# Minibinder variants against a peptidase T-like protein

The target is the peptidase T-like protein from Candidatus Collierbacteria.

Target sequence: MFLKPMFNQIKDTFIDLVKIDSPTGFELNMAKFVMGKLAILGINSEMDVIGNVIAHVSGDMRKEVLFLNAHLDTVEPGNGIEPVVEPDGRIHSKGNTILGADNKGAIAAILEVLRIFFKDGFKKNHPIDLVFTVGEEAGSRGALGLEYEKLRAKKGYVFDASDGDIGDIEISAPYYNKLEIWLTGRSSHAMDPELGTNVLPVLAAAMTKTNLGRVNGRTLVNLGLVTAGTGINVIPGDVEVVGEVRSHDESELERVTKEIFDTFESEAKDKDIEVETAVTRENYGYEFSVKDKFLLETMGKLSKINLEPGLLKVWGCSDANIFNRMGLKVLNIVDGGRDSHSVDEEITVDELKSLAKVVKRLVE

Starting minibinder sequence: MRYKGGLSKKQYERRQMRKRRRMAEALDYFLSLVDGLIDLSGQLSPEEIAELLEKIIEKTEFFYEMKFGHD

The predicted pose of the binder on its target:
Amino acid sequence: MFLKPMFNQIKDTFIDLVKIDSPTGFELNMAKFVMGKLAILGINSEMDVIGNVIAHVSGDMRKEVLFLNAHLDTVEPGNGIEPVVEPDGRIHSKGNTILGADNKGAIAAILEVLRIFFKDGFKKNHPIDLVFTVGEEAGSRGALGLEYEKLRAKKGYVFDASDGDIGDIEISAPYYNKLEIWLTGRSSHAMDPELGTNVLPVLAAAMTKTNLGRVNGRTLVNLGLVTAGTGINVIPGDVEVVGEVRSHDESELERVTKEIFDTFESEAKDKDIEVETAVTRENYGYEFSVKDKFLLETMGKLSKINLEPGLLKVWGCSDANIFNRMGLKVLNIVDGGRDSHSVDEEITVDELKSLAKVVKRLVE
Amino acid sequence: MRYKGGLSKKQYERRQMRKRRRMAEALDYFLSLVDGLIDLSGQLSPEEIAELLEKIIEKTEFFYEMKFGHD
């Protein structure tokens, strides 16, 4: 009985969601639509100052409150999406847009699960702090601006990972620094090289001494852009290096970042070359121990629906990065689909239903 | 490097351009929060608007520190 009605609405809900344009920065219409869907289910919701949707869903008061999240925004080209459902259940876009399965597939699954709980009077589910965020695709702007004082939950789930099998768990995501390094010597005409201070020998020595690539199993370094010189007849007095460090450990990220800068500073020392550095922290990471109590509880819940989730250490980021930084214990669950962030993005009706089954099980 | 005016000028201009870029990103974030306030303002008393403005300032400062406070 309930399996058929529960899963039979998810396709239509997903289709409705992707037809509402919500590229990053323009989520208001999607937020209002989702708030309307929640209201039909007796769930009051509000927007915070940055435009996130926040709702408190009733449940079994003997159970702790869980946090539940998906993001409202899409990447571009994400306007005028025309979804096409094939006879085999594959859903893709017509024309030259994304589909919006990232992350509207998760929104559809959450709404379908809430519809089923509504029919049962919210008797079996955990109470839920439900947050639909804006601006995830722009460095988690919504998560950074979220009014966390409105939440009671201490732990929960994001459904925003498309690589892997539905229900797989991203237990580690990286910290990420963008590095900028400038060496400043002195330009001169190449005919008068003694009047200049050539930065290229210092750059070459520093690059040779810097560990690049997979430094170890937890850290990646890439100094991918080097810009130097103004003409073949000019001693190069300036170079810019732009790169990145990613690490699953914040202390290691900071140590490796400093080590790179120290190498450049050491090679320039006493050579009449100045070094200038800058760091932009692009994201904050997290890592769950494989013995973590919440992770083990989550795996136990999924085992009861015959899922043995893979535990993933990824090099990408999501709102889970910021939620964990802010003190929530949040696991990012694979939500299905493929080729996100491209016009080839697709998801199947069966994947949407499988995700809804995972969502329902995790919050029961 | 006091006598290397070209180098000092280049460093000064580079630092100013980086500061402008960082501040522009923070101001863009601030404006997105102000847009949210404008969307809600018809439902708000003057006191509630003042409280949200203070929150917007705090969120903007937090954004800046989280992104650029690692030099």
């Amino acid at each position: 009985m309930f399996l058929k009605p529960m899963f039979n609405q998810i396709k239509d809900t997903f289709i409705d969601l992707v037809k509402i344009d919500s590229p990053t920065g323009f989520e208001l219409n999607m937020a209002k639509f989702v708030m309307g869907k929640l209201a039909i289910l007796g769930i009051n919701s509000e927007m915070d100052v940055i435009g996130n949707v926040i709702a408190h869903v009733s449940g079994d008061m003997r159970k702790e409150v869980l946090f539940l999240n998906a993001h409202l925004d899409t990447v571009e080209p994400g306007n005028g999406i025309e979804p096409v459902v094939e006879p085999d259940g594959r859903i893709h876009s017509k024309g030259n847009t994304i589909l919006g399965a990232d992350n509207k597939g998760a929104i559809a699954a959450i709404l379908e699960v809430l519809r089923i709980f509504f029919k049962d009077g919210f008797k079996k589910n955990h109470p839920i702090d439900l947050v639909f965020t804006v601006g995830e695709e722009a460095g988690s702007r919504g998560a950074l601006g979220l009014e966390y004082e409105k939440l009671r939950a201490k732990k929960g789930y994001v459904f925003d990972a498309s690589d892997g099998d539905i229900g797989d768990i991203e237990i580690s995501a990286p910290y990420y620094n963008k590095l900028e390094i400038w060496l400043t010597g002195r330009s001169s005409h190449a005919m008068d090289p003694e009047l200049g201070t050539n930065v290229l020998p210092v750059l070459a020595a520093a690059m040779t001494k810097t560990n690049l690539g997979r430094v170890n199993g937890r850290t990646l370094v890439n100094l991918g852009l080097v810009t130097a010189g103004t003409g073949i007849n000019v001693i190069p007095g300036d170079v810019e290096v732009v790169g990145e460090v990613r690490s699953h450990d914040e202390s290691e990220l900071e140590r490796v970042t400093k080590e790179i800068f120290d190498t450049f500073e050491s090679e320039a020392k006493d050579k009449d070359i100045e070094v200038e550095t800058a760091v932009t922290r692009e994201n904050y990471g997290y890592e769950f121990s494989v013995k973590d109590k919440f992770l083990l509880e989550t795996m136990g819940k999924l085992s009861k629906i015959n899922l043995e989730p893979g535990l993933l250490k990824v090099w990408g980021c999501s709102d889970a990065n910021i939620f964990n930084r802010m003190g929530l214990k949040v696991l990012n669950i694979v939500d299905g689909g493929r080729d996100s962030h491209s016009v080839d993005e697709e998801i199947t009706v069966d994947e949407l239903k499988s995700l809804a089954k995972v969502v329902k099980r995790l919050v029961e | 490097m006091r006598y290397k005016g070209g180098l000092s000028k280049k460093q000064y201009e580079r630092r100013q351009m980086r500061k402008r870029r960082r501040m522009a990103e923070a101001l863009d974030y601030f404006l997105s929060l102000v847009d949210g306030l404008i969307d809600l303002s018809g439902q708000l008393s003057p006191e509630e608007i003042a409280e949200l403005l203070e929150k917007i300032i705090e969120k903007t400062e937090f954004f800046y520190e989280m992104k650029f406070g690692h030099d």

All structures and outcomes described here are computed predictions, and none has been measured.

Step 1. With R18V on the binder, predicted affinity increases relative to the starting design. R18, in helix 1, forms a salt bridge with target E276 and lies against A278, whereas valine rests on target W182. Binder Q11 gains a hydrogen bond to E276, while binder R14 trades its salt bridge there for packing. A compact nonpolar side chain probably suits the tryptophan ring. This variant becomes the running best.

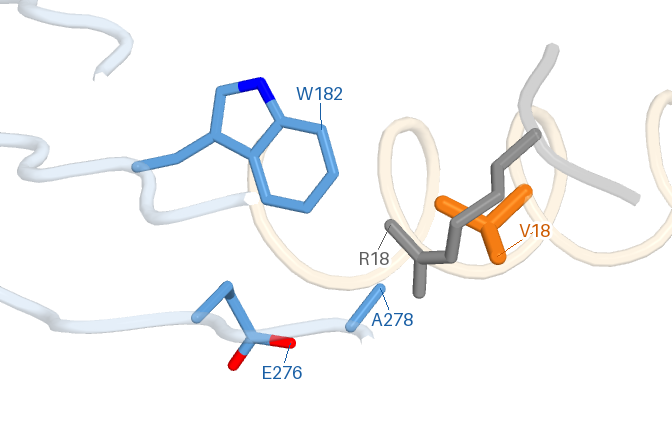
R18V beside target W182, E276 and A278, with the old side chain gray, the new one orange and target residues blue. Only one of the repeated predictions is pictured each time, with dashes for its possible hydrogen bonds; the text follows the consensus of the predictions, so the two can differ.

Step 2. Applied to the running best, R14L+H70D is predicted to be binding-neutral. Leucine in helix 1 keeps the arginine's contacts with target W182 and E276 but loses its hydrogen bond to T184. In the binder's C-terminal loop, aspartate gives up the histidine's packing and hydrogen bonds with target R281 and Y284. Binder M17 and V18 gain contacts with target W182 and A278, respectively, so gains and losses may cancel. Neither replacement is kept.

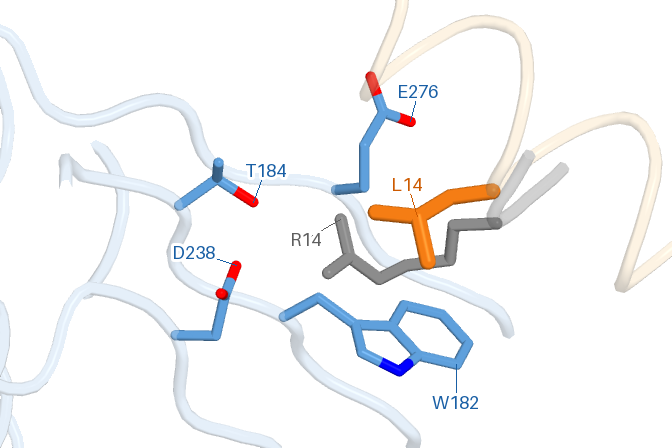
R14L with target W182, T184, D238 and E276.

Step 3. With L33G, modelled binding comes out far weaker than for the running best. L33, in helix 1, sits against the nonpolar target loop residues V49 and I50. Glycine removes that side chain and generally makes a helix more flexible, either of which could matter. The variant cannot be placed reliably on the target, however, so its contacts offer no explanation. It is set aside.

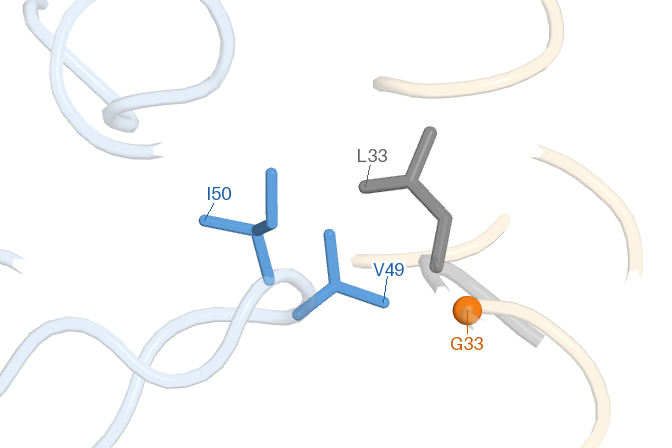
L33G overlaid on the earlier design's pose, with target V49 and I50.

Step 4. When D71E is present, the binder's hold on the target is expected to stay about the same. Aspartate and glutamate at this last position both hydrogen-bond to the backbone of target V279, suggesting that the chain end accommodates the extra length. D71 stays.

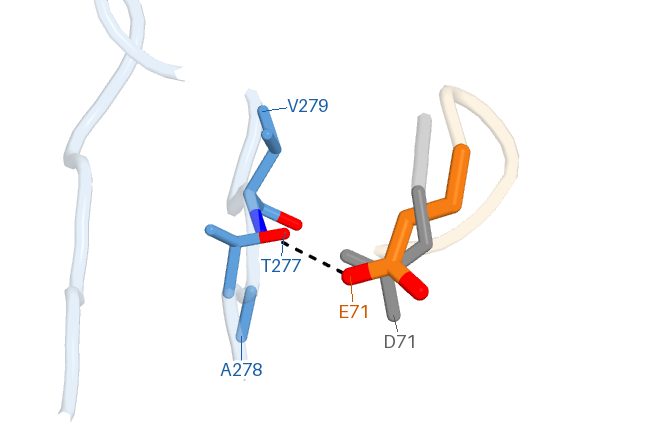
D71E with target T277, A278 and V279.

Step 5. The computed effect of R14I+L52R on binding is favorable. Isoleucine stays against target W182 and E276 without the hydrogen bond to T184, and binder M17 and V18 again reach target W182 and A278. In helix 2, L52 has no persistent contact, while arginine grazes target M47, D48 and V49. Binder K55 also comes near the like-charged target K150. A more nonpolar surface around W182 may help, but neither replacement is tested alone. Both enter the running best.

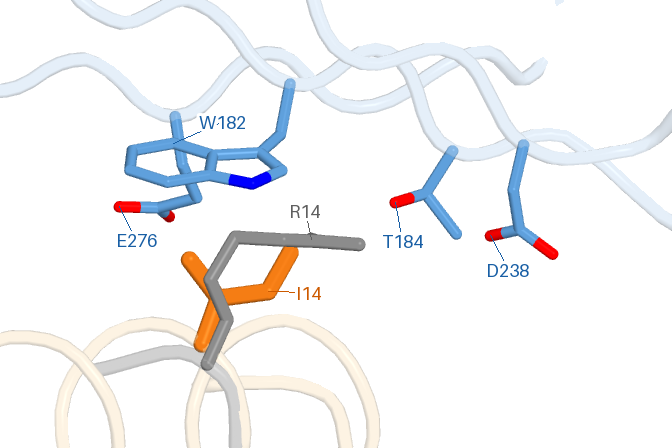
R14I with target W182, T184, D238 and E276.

Step 6. With H70F on the binder, predicted affinity roughly matches the running best. Phenylalanine lies against target R281 and Y284 as histidine does, but cannot hydrogen-bond to Y284. That bond appears dispensable, and the running best is unchanged.

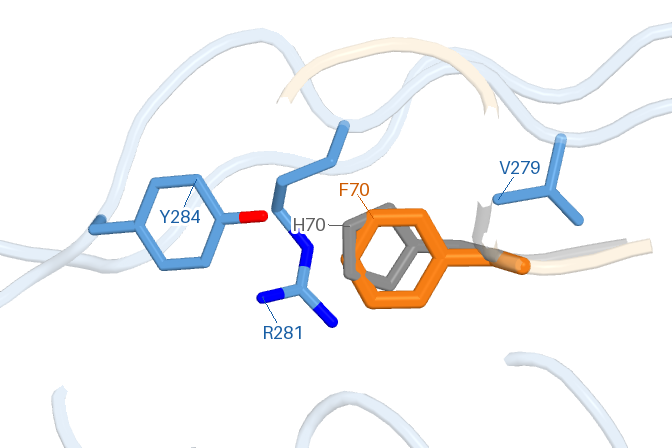
H70F with target V279, R281 and Y284.

Step 7. Applied to the running best, which now carries I14 and R52, L33G favors binding in the prediction. Leucine here contacts target I50, whereas glycine only brushes V49. Farther along helix 1, binder D39 gains a salt bridge with target K32, and binder K55 is no longer close to target K150. Removing bulk may let the helix settle differently, though the contacts do not explain the reversal from step 3. The effect seems to depend on the surrounding sequence. G33 is carried forward.

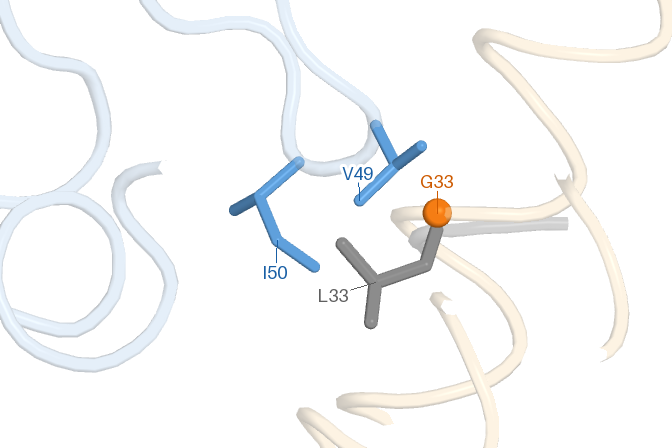
L33G with target V49 and I50.

Step 8. With R22P+M66S present, the binder's hold is expected to loosen greatly. Proline loses the hydrogen bond from R22 to the backbone of target V279. Serine, in helix 2, keeps the backbone hydrogen bond to target Y284 but loses the methionine's packing against L144 and Y284. The binder shifts, and its S8 and K10 lose contacts with target E274, T184 and D238. Proline may distort helix 1 and serine may leave a nonpolar patch uncovered, but their shares cannot be separated. Both are dropped.

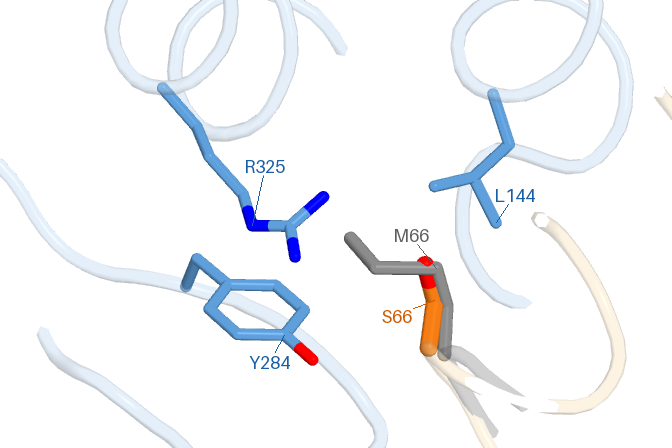
M66S with target L144, Y284 and R325.

Step 9. For K67E, the predicted effect on binding is unfavorable. K67, in helix 2, lies along target T280 and forms a salt bridge with E282. Glutamate retains the main-chain hydrogen bond with target R281 but loses the T280 contact and puts a negative charge beside E282. Turning attraction into repulsion is the likely cost, and K67 stays.

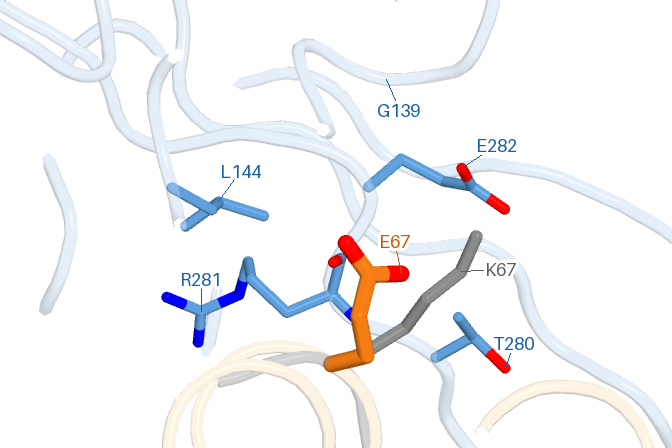
K67E with target G139, L144, T280, R281 and E282.

Step 10. The M17E variant has a computed affinity similar to that of the running best. Methionine in helix 1 touches target W182, while glutamate finds no lasting partner, and binder R21 ends up near the like-charged target K178. Binder I14 and V18 may cover the tryptophan well enough on their own. M17 is retained.

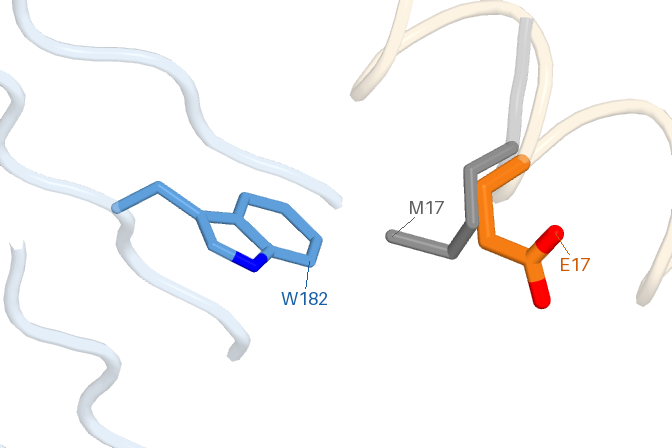
M17E with target W182.

Step 11. Applied to the running best, S32T+D39N is modelled as binding-neutral. Both positions lie in helix 1. Serine makes only glancing contact with target R141, and threonine adds an equally light touch on I50. Asparagine remains against target L28 but loses the aspartate's salt bridge with K32, which cautions against crediting that bridge alone for step 7. Neither replacement is kept.

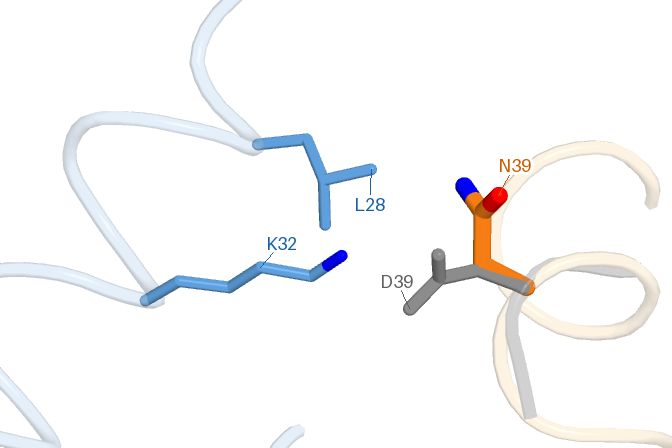
D39N with target L28 and K32.

Step 12. With K59E, predicted binding comes out weaker than for the running best. K59, in helix 2, rests against target I50 and G145 and hydrogen-bonds to the backbone of L146. Glutamate keeps only the G145 contact, and binder K55 loses its salt bridge with target E147. An acidic side chain cannot donate a hydrogen bond to a backbone carbonyl and is probably ill suited to a site near target E147 and E149. K59 stays.

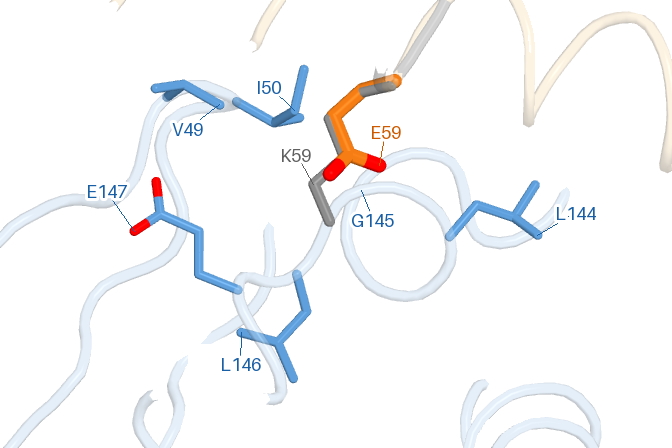
K59E with target V49, I50, L144, G145, L146 and E147.

Step 13. Once R21T+R22M is present, the binder's hold is predicted to loosen. In helix 1, threonine loses the salt bridge from R21 to target E180. Methionine only skims target V279, where R22 makes a hydrogen bond to the backbone, and binder D71 loses its own bond to that backbone too. This step alone cannot assign the cost to either replacement, and both are discarded.

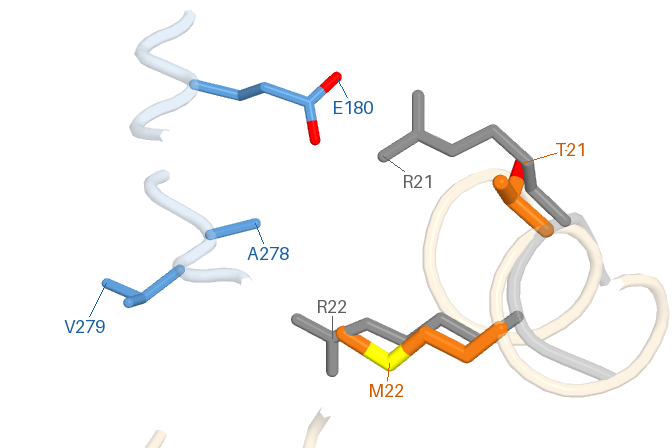
R21T+R22M with target E180, A278 and V279.

Step 14. The modelled effect of I14R+Y29Q on binding is unfavorable. Y29, in helix 1, lies against target I50 and R141 and hydrogen-bonds to the backbones of R141 and G145. Glutamine keeps only the packing against R141, and binder D28 loses its salt bridge to that residue. The restored R14 bonds with target T184 and E276, but binder M17 leaves target W182. Losing the tyrosine's ring and hydroxyl is a plausible cause, although undoing part of step 5 may also contribute. The running best stands.

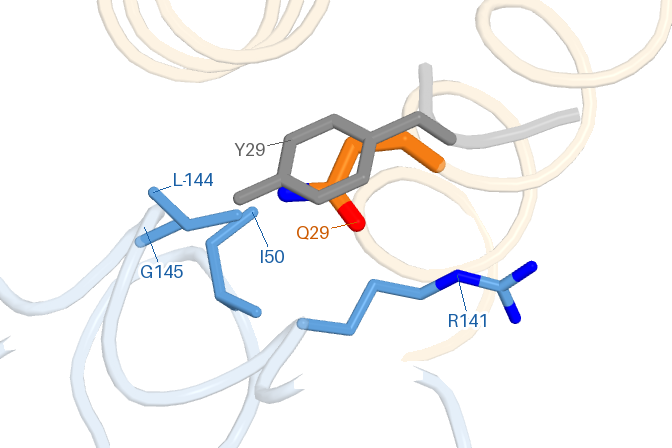
Y29Q with target I50, R141, L144 and G145.

Step 15. With R21D on the binder, predicted affinity is about level with the running best. The salt bridge with target E180 disappears, and aspartate makes no stable contact in its place. Since even a charge reversal is tolerated here, the loss in step 13 more likely stems from R22M, though that replacement is not tested alone. R21 is retained.

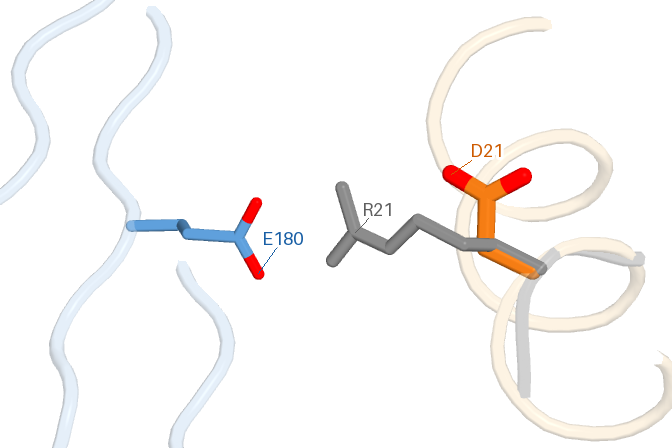
R21D with target E180.

Step 16. Applied to the running best, Q11R is computed to be binding-neutral. Glutamine, early in helix 1, contacts target E274 and E276 and hydrogen-bonds to E276. Arginine stays against E274 and forms a salt bridge with E276, while binder R52 gains hydrogen bonds to the backbones of target M47 and D48. These contacts do not explain the lack of a gain. The replacement is not kept.

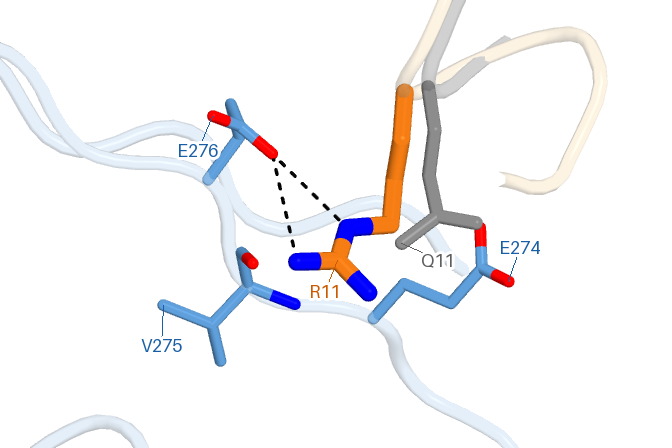
Q11R with target E274, V275 and E276.

The best design overall is that of step 7, which carries R14I+R18V+L33G+L52R. It ranks far above the start in predicted binding, and its interface is modelled with confidence.

Final sequence: MRYKGGLSKKQYEIRQMVKRRRMAEALDYFLSGVDGLIDLSGQLSPEEIAERLEKIIEKTEFFYEMKFGHD

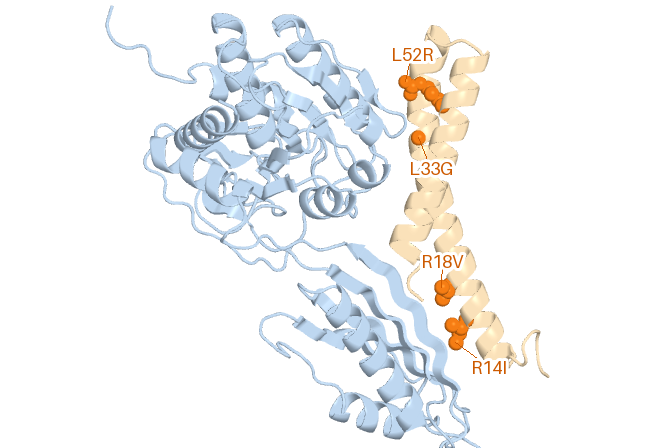
The whole final complex, with the target pale blue, the binder pale orange and side chains that differ from the start shown as orange spheres.

Against this target, the predictions favor nonpolar side chains on helix 1 facing target W182 and A278. Valine at binder position 18 has direct support, while isoleucine at 14 is supported only together with arginine at 52. On helix 2 they favor lysine at 59, which reaches the backbone of target L146, and at 67, which pairs with target E282. Paired replacements suggest, less firmly, keeping binder R22 for the backbone of target V279, binder Y29 for target I50, R141 and G145, and binder M66 for target L144 and Y284.

Binder positions 11, 17, 21, 32, 39, 70 and 71 tolerate the replacements tried, so a visible contact is not always a necessary one. The predictions disfavor glutamate at 59 or 67, as well as the pairs that remove R22 or Y29, especially proline at 22 combined with serine at 66. Glycine at 33 is favored with I14 and R52 present and strongly disfavored without them, so it needs reassessing in any new sequence.